The target is a PpiC domain-containing protein from a Planctomycetota bacterium.

Target sequence: MRLMSEPERIEIQHVLVSFKETQVAADRTKEEAETLAAQVLERAKGGDDFTALVREFSDDPVHEEDPSPGVYKMINAGVDGMDFGQVISELNGRAAEKEAELTKKIEEGDLSVDDAQVVMQDFVEELQADAAKRQADTPHPRKAMVAAFGDVGFSLEAGEVGLAVFDDEKSPFGWHIIKRLS

Starting minibinder sequence: VNEEVDKDNLEFVKRFLSNKKGKNQIFPAFEDSYEEREKRARELKELLEKNFPDIEVKLRPGPSAYLEVKKK

Predicted complex (target, then binder):
Amino acid sequence: MRLMSEPERIEIQHVLVSFKETQVAADRTKEEAETLAAQVLERAKGGDDFTALVREFSDDPVHEEDPSPGVYKMINAGVDGMDFGQVISELNGRAAEKEAELTKKIEEGDLSVDDAQVVMQDFVEELQADAAKRQADTPHPRKAMVAAFGDVGFSLEAGEVGLAVFDDEKSPFGWHIIKRLS
Amino acid sequence: VNEEVDKDNLEFVKRFLSNKKGKNQIFPAFEDSYEEREKRARELKELLEKNFPDIEVKLRPGPSAYLEVKKK
């Protein structure tokens, strides 16, 4: 049934509502979490600003500077080129090449140690910015995600809101209120 | 596989994350399941804590297992 209608790639946003007995260890009981999750779901389906719901209620950490917190990109089938380890290996290699270049210039007398440190710092900052962009653009394979999170996410139409219900196996961190963005 | 991945992660943290203010996220290498990704994240957390006493490493539960790293 879902096979013919499921997209290859989605972007979703979610609120996690958890409780003290999960690994999240949120400061509420399971019963309180269930009640809160139902309330957030109703507000989300009622058209409340989803980003505001994430900031107010989500137990999944939110960075202050993130304009769209709680967003995840996912890919349904096998993932080609979506290995965060490959990104890390590439960045390490680029940094090592730059270090070798600067060391050679120091040995040749063309650059002071202090100037090389400044150049290297600037280069590392450039690599960090590139890493952040590449990380944000890399979709997560569905099979590496919480099962109910993926199942609900891929069942939604764009703009729809759904709920992944807490389950010890399929959704072990609590309730996820999920809006499909694309 | 694990030894090379561990080397890469240690080198990355040394260069990019251990000196950076604020919080940084590390998603473990691609794995075949959530459970395998979580296992790798826990192994990586232990490795980082052993090698970088100046950083705080938290395993963040959520839709995908990941590590949050910040300088103490």

Every structure and outcome here comes from prediction, not from measurement.

## Variant 1

Problem: What does p.Asp8Ser + p.Arg60Pro do to the binder?

Solution: The pair is predicted to be harmless. In the first helix, Ser8 keeps the backbone hydrogen bond to target Asn92 but no longer rests against Ser89. Pro60 loses the arginine's contact with target Pro61. Both lost contacts appear dispensable, and the parent sequence stays.

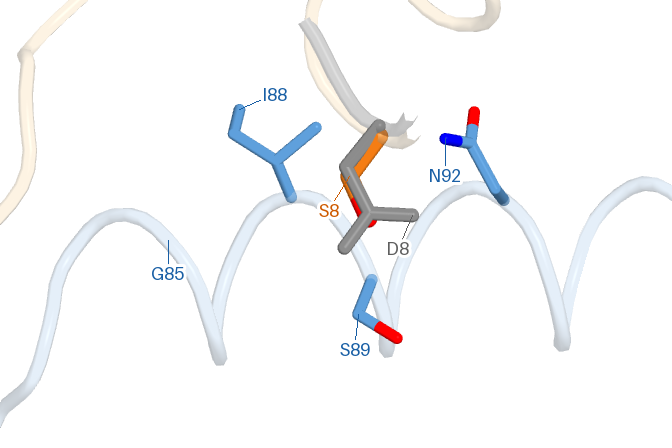
Binder p.Asp8Ser, with the old side chain gray, the new one orange and target residues including Ser89 and Asn92 blue. In every panel, a dashed line is a polar contact in that particular model; a bond that most other predictions lack is treated as absent in the text.

## Variant 2

Problem: How does p.Asp32Gln + p.Arg37Tyr + p.Glu68Leu fare?

Solution: It underperforms in silico and is dropped. Asp32 forms a salt bridge with target Lys143, Arg37 hydrogen-bonds to target His140, and Glu68 only grazes the target. The variant cannot be placed reliably, so its contacts are unknown and no single mutation can be blamed.

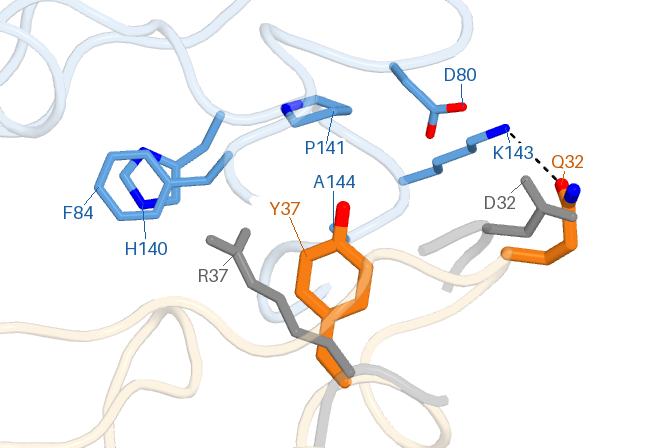
Binder p.Arg37Tyr and p.Asp32Gln, with target His140 and Lys143.

## Variant 3

Problem: What follows from p.Glu11Gln + p.Pro63Asp?

Solution: Computed binding holds steady, and the parent sequence remains. Pro63, in a loop, sits against target His14, Tyr72, Phe149 and His176, with a backbone hydrogen bond to Val146. Asp63 retains only Tyr72, now hydrogen-bonding to it. That bond and closer contact between Gln11 and target Asn92 may offset the losses.

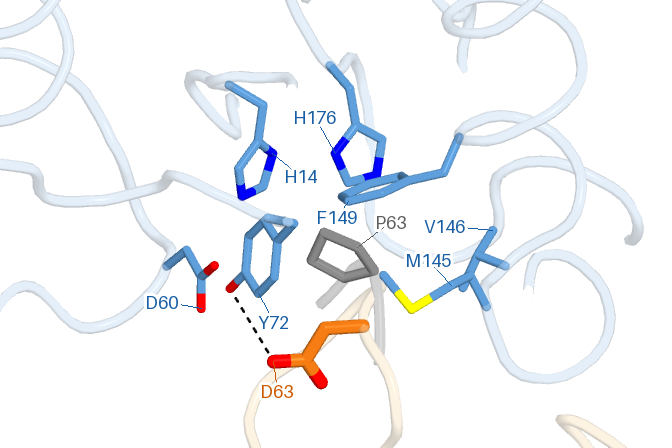
Binder p.Pro63Asp, with target His14, Tyr72, Phe149 and His176.

## Variant 4

Problem: Does p.Phe16Asn change the first helix's hold?

Solution: The prediction hardly moves, so the mutation is not kept. Phe16 lies against target Val124, Leu127 and Gln128, whereas the smaller, polar Asn16 reaches only Gln128. Binder Phe12 picks up target Leu91, perhaps compensating.

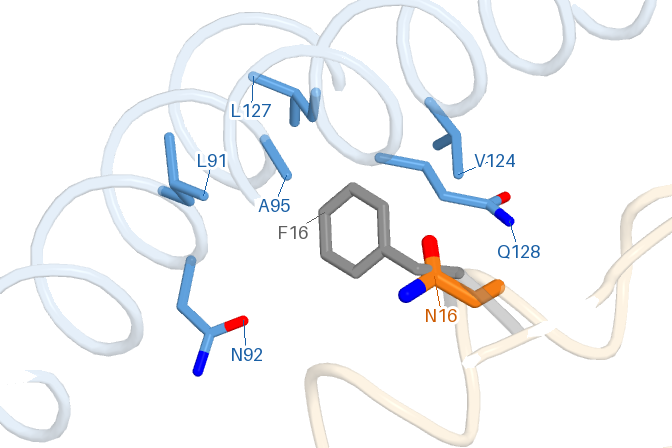
Binder p.Phe16Asn, with target Val124, Leu127 and Gln128.

## Variant 5

Problem: What happens with p.Phe27Ile?

Solution: It is predicted to be harmless, leaving the parent sequence in place. The loop's Phe27 touches target Phe84, Gln135 and His140, while Ile27 keeps just Phe84. A shorter hydrophobic side chain seems sufficient here.

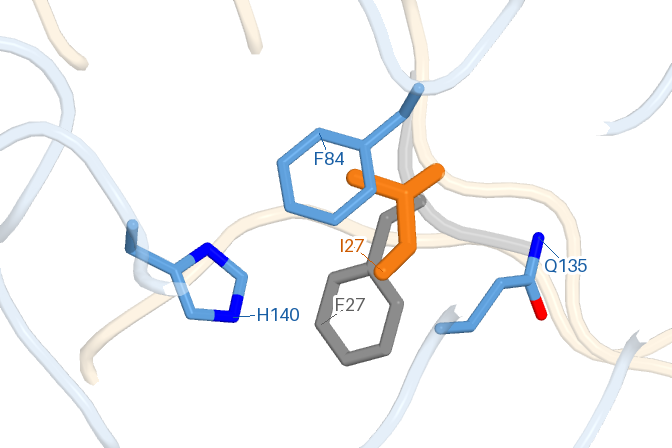
Binder p.Phe27Ile, with target Phe84, Gln135 and His140.

## Variant 6

Problem: Does p.Ala29Ile matter?

Solution: Computed binding is about the same, and alanine stays. Ala29 brushes target Asp83, and Ile29 finds no lasting partner. Neighboring binder Pro28 gains target Phe84 and Gln135 while binder Phe16 loses Leu127, suggesting an even trade.

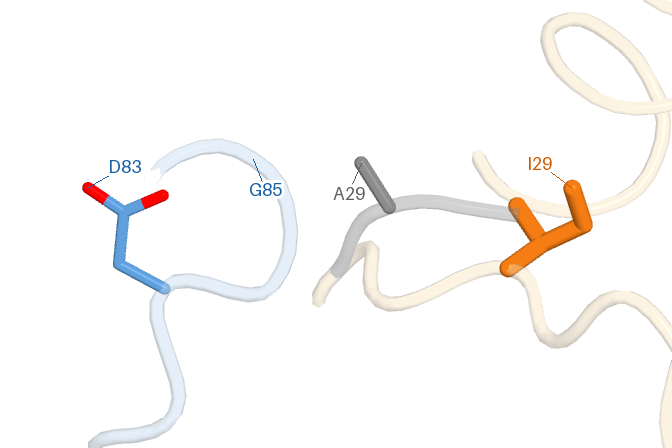
Binder p.Ala29Ile, with target Asp83 and Gly85.

## Variant 7

Problem: What does p.Asp32Asn do by itself?

Solution: It performs like the parent sequence in silico and is not adopted. The neutral amide gives up the salt bridge to target Lys143 and only skims that residue. Exposed salt bridges often contribute little, and losing this one is unlikely to explain variant 2 alone.

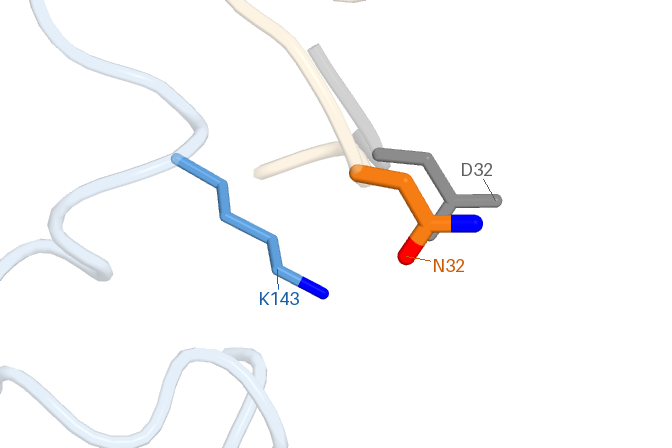
Binder p.Asp32Asn, with target Lys143.

## Variant 8

Problem: How does the first helix respond to p.Phe12His?

Solution: No real gain or loss is predicted, so phenylalanine stays. His12 still leans on target Ile88, although the backbone hydrogen bond to target Asn92 disappears. A smaller, more polar ring apparently covers Ile88 adequately.

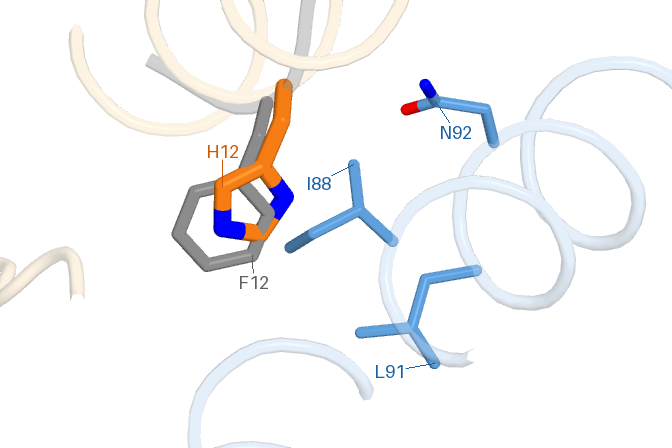
Binder p.Phe12His, with target Ile88, Leu91 and Asn92.

## Variant 9

Problem: What is the effect of p.Ala29Glu + p.Ser33Leu?

Solution: Computed binding goes down sharply, and both are discarded. These loop positions make only glancing contact, Ala29 with target Asp83 and Ser33 with target Lys143 and Ala144. Glutamate might repel Asp83, or leucine might crowd the loop, but no reliable bound structure emerges to test either idea.

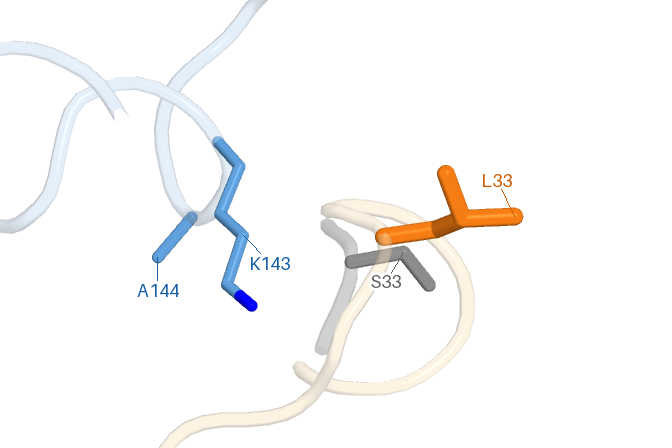
Binder p.Ser33Leu, with target Lys143 and Ala144.

## Variant 10

Problem: What does p.Phe12Trp bring?

Solution: It is predicted to improve binding and joins the parent sequence. Phe12 rests on target Ile88, whereas Trp12 also reaches Leu91, Asn92, Val124 and Leu127. The binder shifts, its Asn19 meeting target Gln121 and its Phe16 withdrawing from Leu127 and Gln128. The larger indole probably covers more of this hydrophobic patch between target helices than phenylalanine or histidine can.

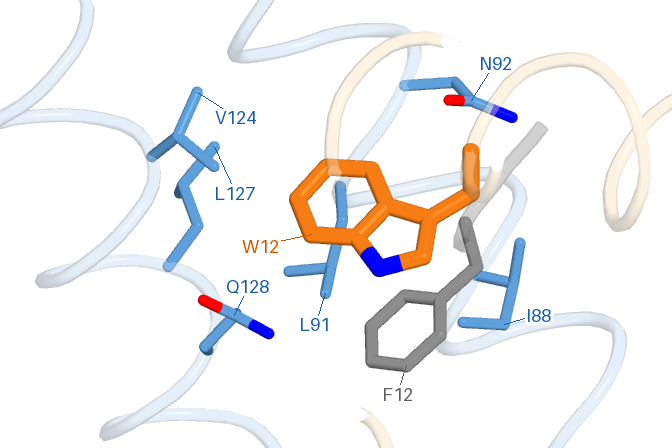
Binder p.Phe12Trp, with target Ile88, Leu91, Val124 and Leu127.

## Variant 11

Problem: How does p.Leu10Ile + p.Phe16Asn + p.Pro61Leu compare?

Solution: The combination is a predicted loss and is set aside. Position 10 has no steady target contact either way. Asn16 gains a hydrogen bond to target Gln128, while Leu61 keeps target Gln23 and Phe173 but loses Val24. Binder Trp12 and Asn19 also lose packing on target Val124 and Gln121, so a loosened first helix may be responsible.

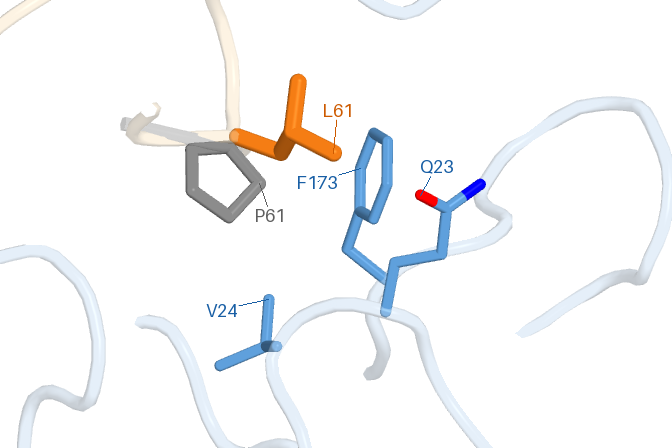
Binder p.Pro61Leu, with target Gln23, Val24 and Phe173.

## Variant 12

Problem: What comes of p.Lys23Tyr + p.Glu31Tyr + p.Tyr34Pro?

Solution: This set is predicted to be harmful and is not retained. Tyr23 forfeits the lysine's salt bridge with target Glu65, and Tyr31, like the glutamate, scarcely meets the target. In the second helix, Pro34 keeps target Ala144 and Met145 but cannot match the tyrosine's reach to Phe173. Either loss could contribute.

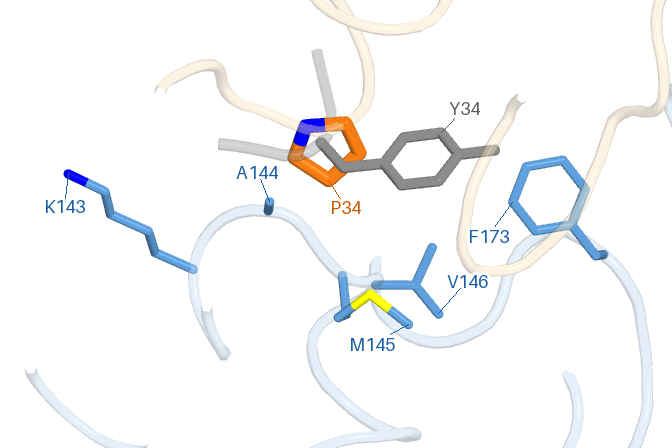
Binder p.Tyr34Pro, with target Ala144, Met145 and Phe173.

## Variant 13

Problem: Where does p.Lys20Gly + p.Gln25Ile lead?

Solution: It outperforms in silico and becomes the parent sequence. Gly20 gives up the lysine's contact with target Gln121. Position 25 exchanges a hydrogen bond to target Gln128 for a backbone bond to Gln135, and binder Asn19 gains target Met120. Glycine may ease the turn and isoleucine may favor the strand, but their effects cannot be separated.

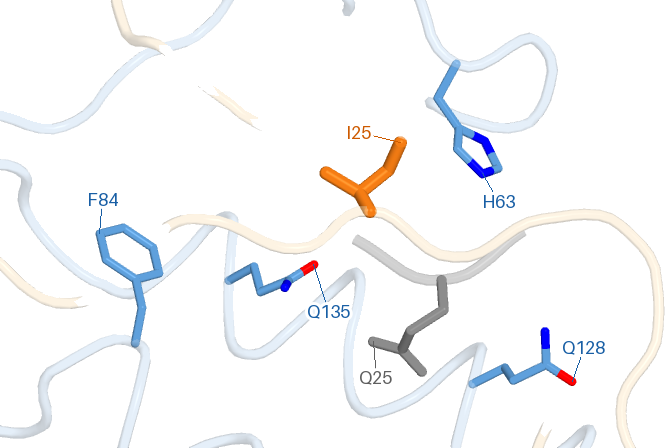
Binder p.Gln25Ile, with target Gln128 and Gln135.

## Variant 14

Problem: What does p.Tyr66Ser do in the third strand?

Solution: It is predicted to impair binding, so tyrosine stays. Tyr66 only grazes target Asp60 and Pro61, and Ser66 has no steady contact. So small a change hardly explains the result, though the ring may support the binder's own fold.

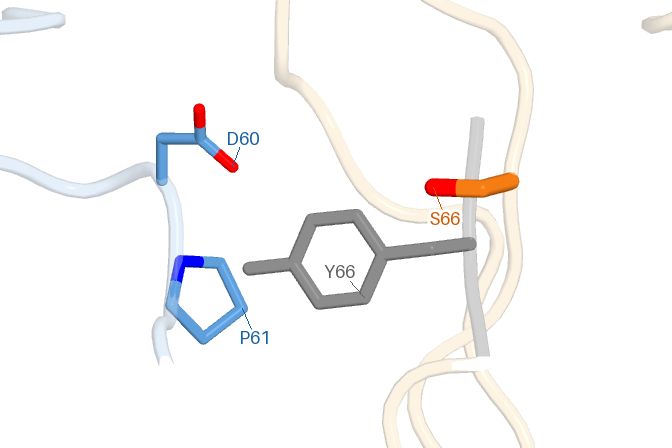
Binder p.Tyr66Ser, with target Asp60 and Pro61.

## Variant 15

Problem: How does p.Asn9Tyr + p.Glu31Asn + p.Pro61Leu perform?

Solution: Computed binding goes up, and all three enter the parent sequence. Tyr9 settles on target Ile88, which asparagine only brushed. Where Glu31 made passing contact, Asn31 fits against target Val79 and Gly81, hydrogen-bonds to the Met82 backbone, and bonds through its own backbone to Lys143. A short, neutral amide plausibly suits this loop surface. Leu61 again loses target Val24, and it also appeared in the unfavorable variant 11. The credit belongs to the set.

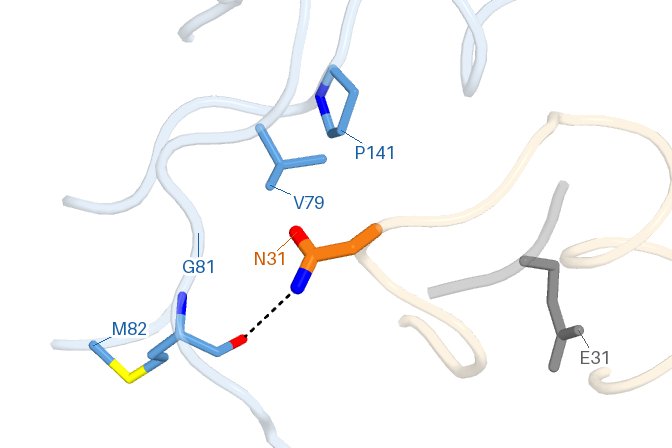
Binder p.Glu31Asn, with the old binder overlaid on the new pose, beside target Val79, Gly81 and Met82.

## Variant 16

Problem: What results from p.Glu68Arg?

Solution: It is a large predicted loss and is rejected. Glu68, in the third strand, lies near the like-charged target Glu64, so reversing its charge looks attractive. Yet Arg68 finds no stable partner, and binder Phe16 and Lys21 lose contacts with target Gln128. These changes do not readily explain the size of the drop.

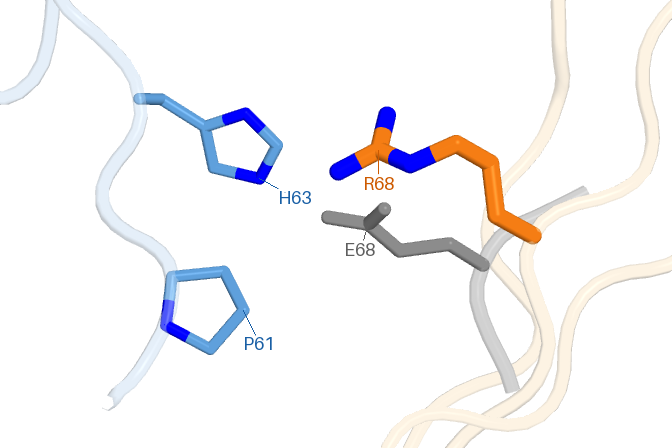
Binder p.Glu68Arg, with target Pro61 and His63.

## What the predictions favor

The best design is variant 15, which carries p.Asn9Tyr + p.Phe12Trp + p.Lys20Gly + p.Gln25Ile + p.Glu31Asn + p.Pro61Leu and far outperforms the starting binder in silico.

Final sequence: VNEEVDKDYLEWVKRFLSNGKGKNIIFPAFNDSYEEREKRARELKELLEKNFPDIEVKLRLGPSAYLEVKKK

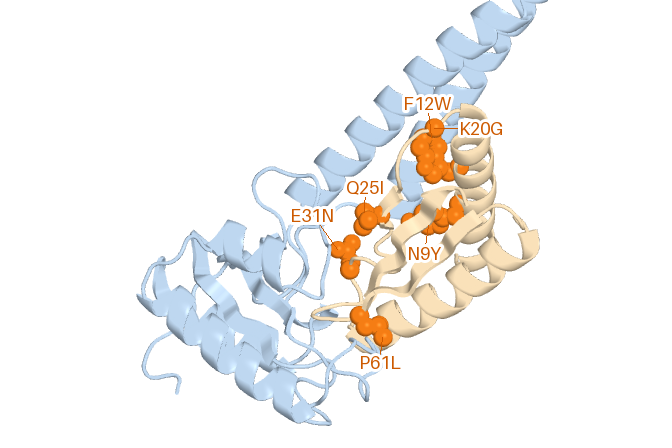
The final complex, with the target pale blue, the binder pale orange and side chains that differ from the start as orange spheres.

The predictions favor a large aromatic at binder position 12, covering target Ile88, Leu91 and Leu127. Tryptophan there is the only gain traced to a single mutation. Tyr9 adds packing beside it, while Arg15 pairs with target Glu99 and Asn19 hydrogen-bonds to target Gln117.

In the binder's middle, the favored arrangement has Gly20 with Ile25, hydrophobic residues at 27 and 30 around target His140, and a small amide at 31 facing the target Met82 backbone. Binder Tyr34 and Leu61 meet target Phe173, and binder Pro63 nestles by target Tyr72 and Phe149, although aspartate is tolerated there in one combination.

The predictions argue against serine at binder position 66 and arginine at 68, even though neither position looked important from its contacts. They also counsel caution with Glu29 plus Leu33 and with the combinations in variants 2, 11 and 12, where the individual culprits remain unknown.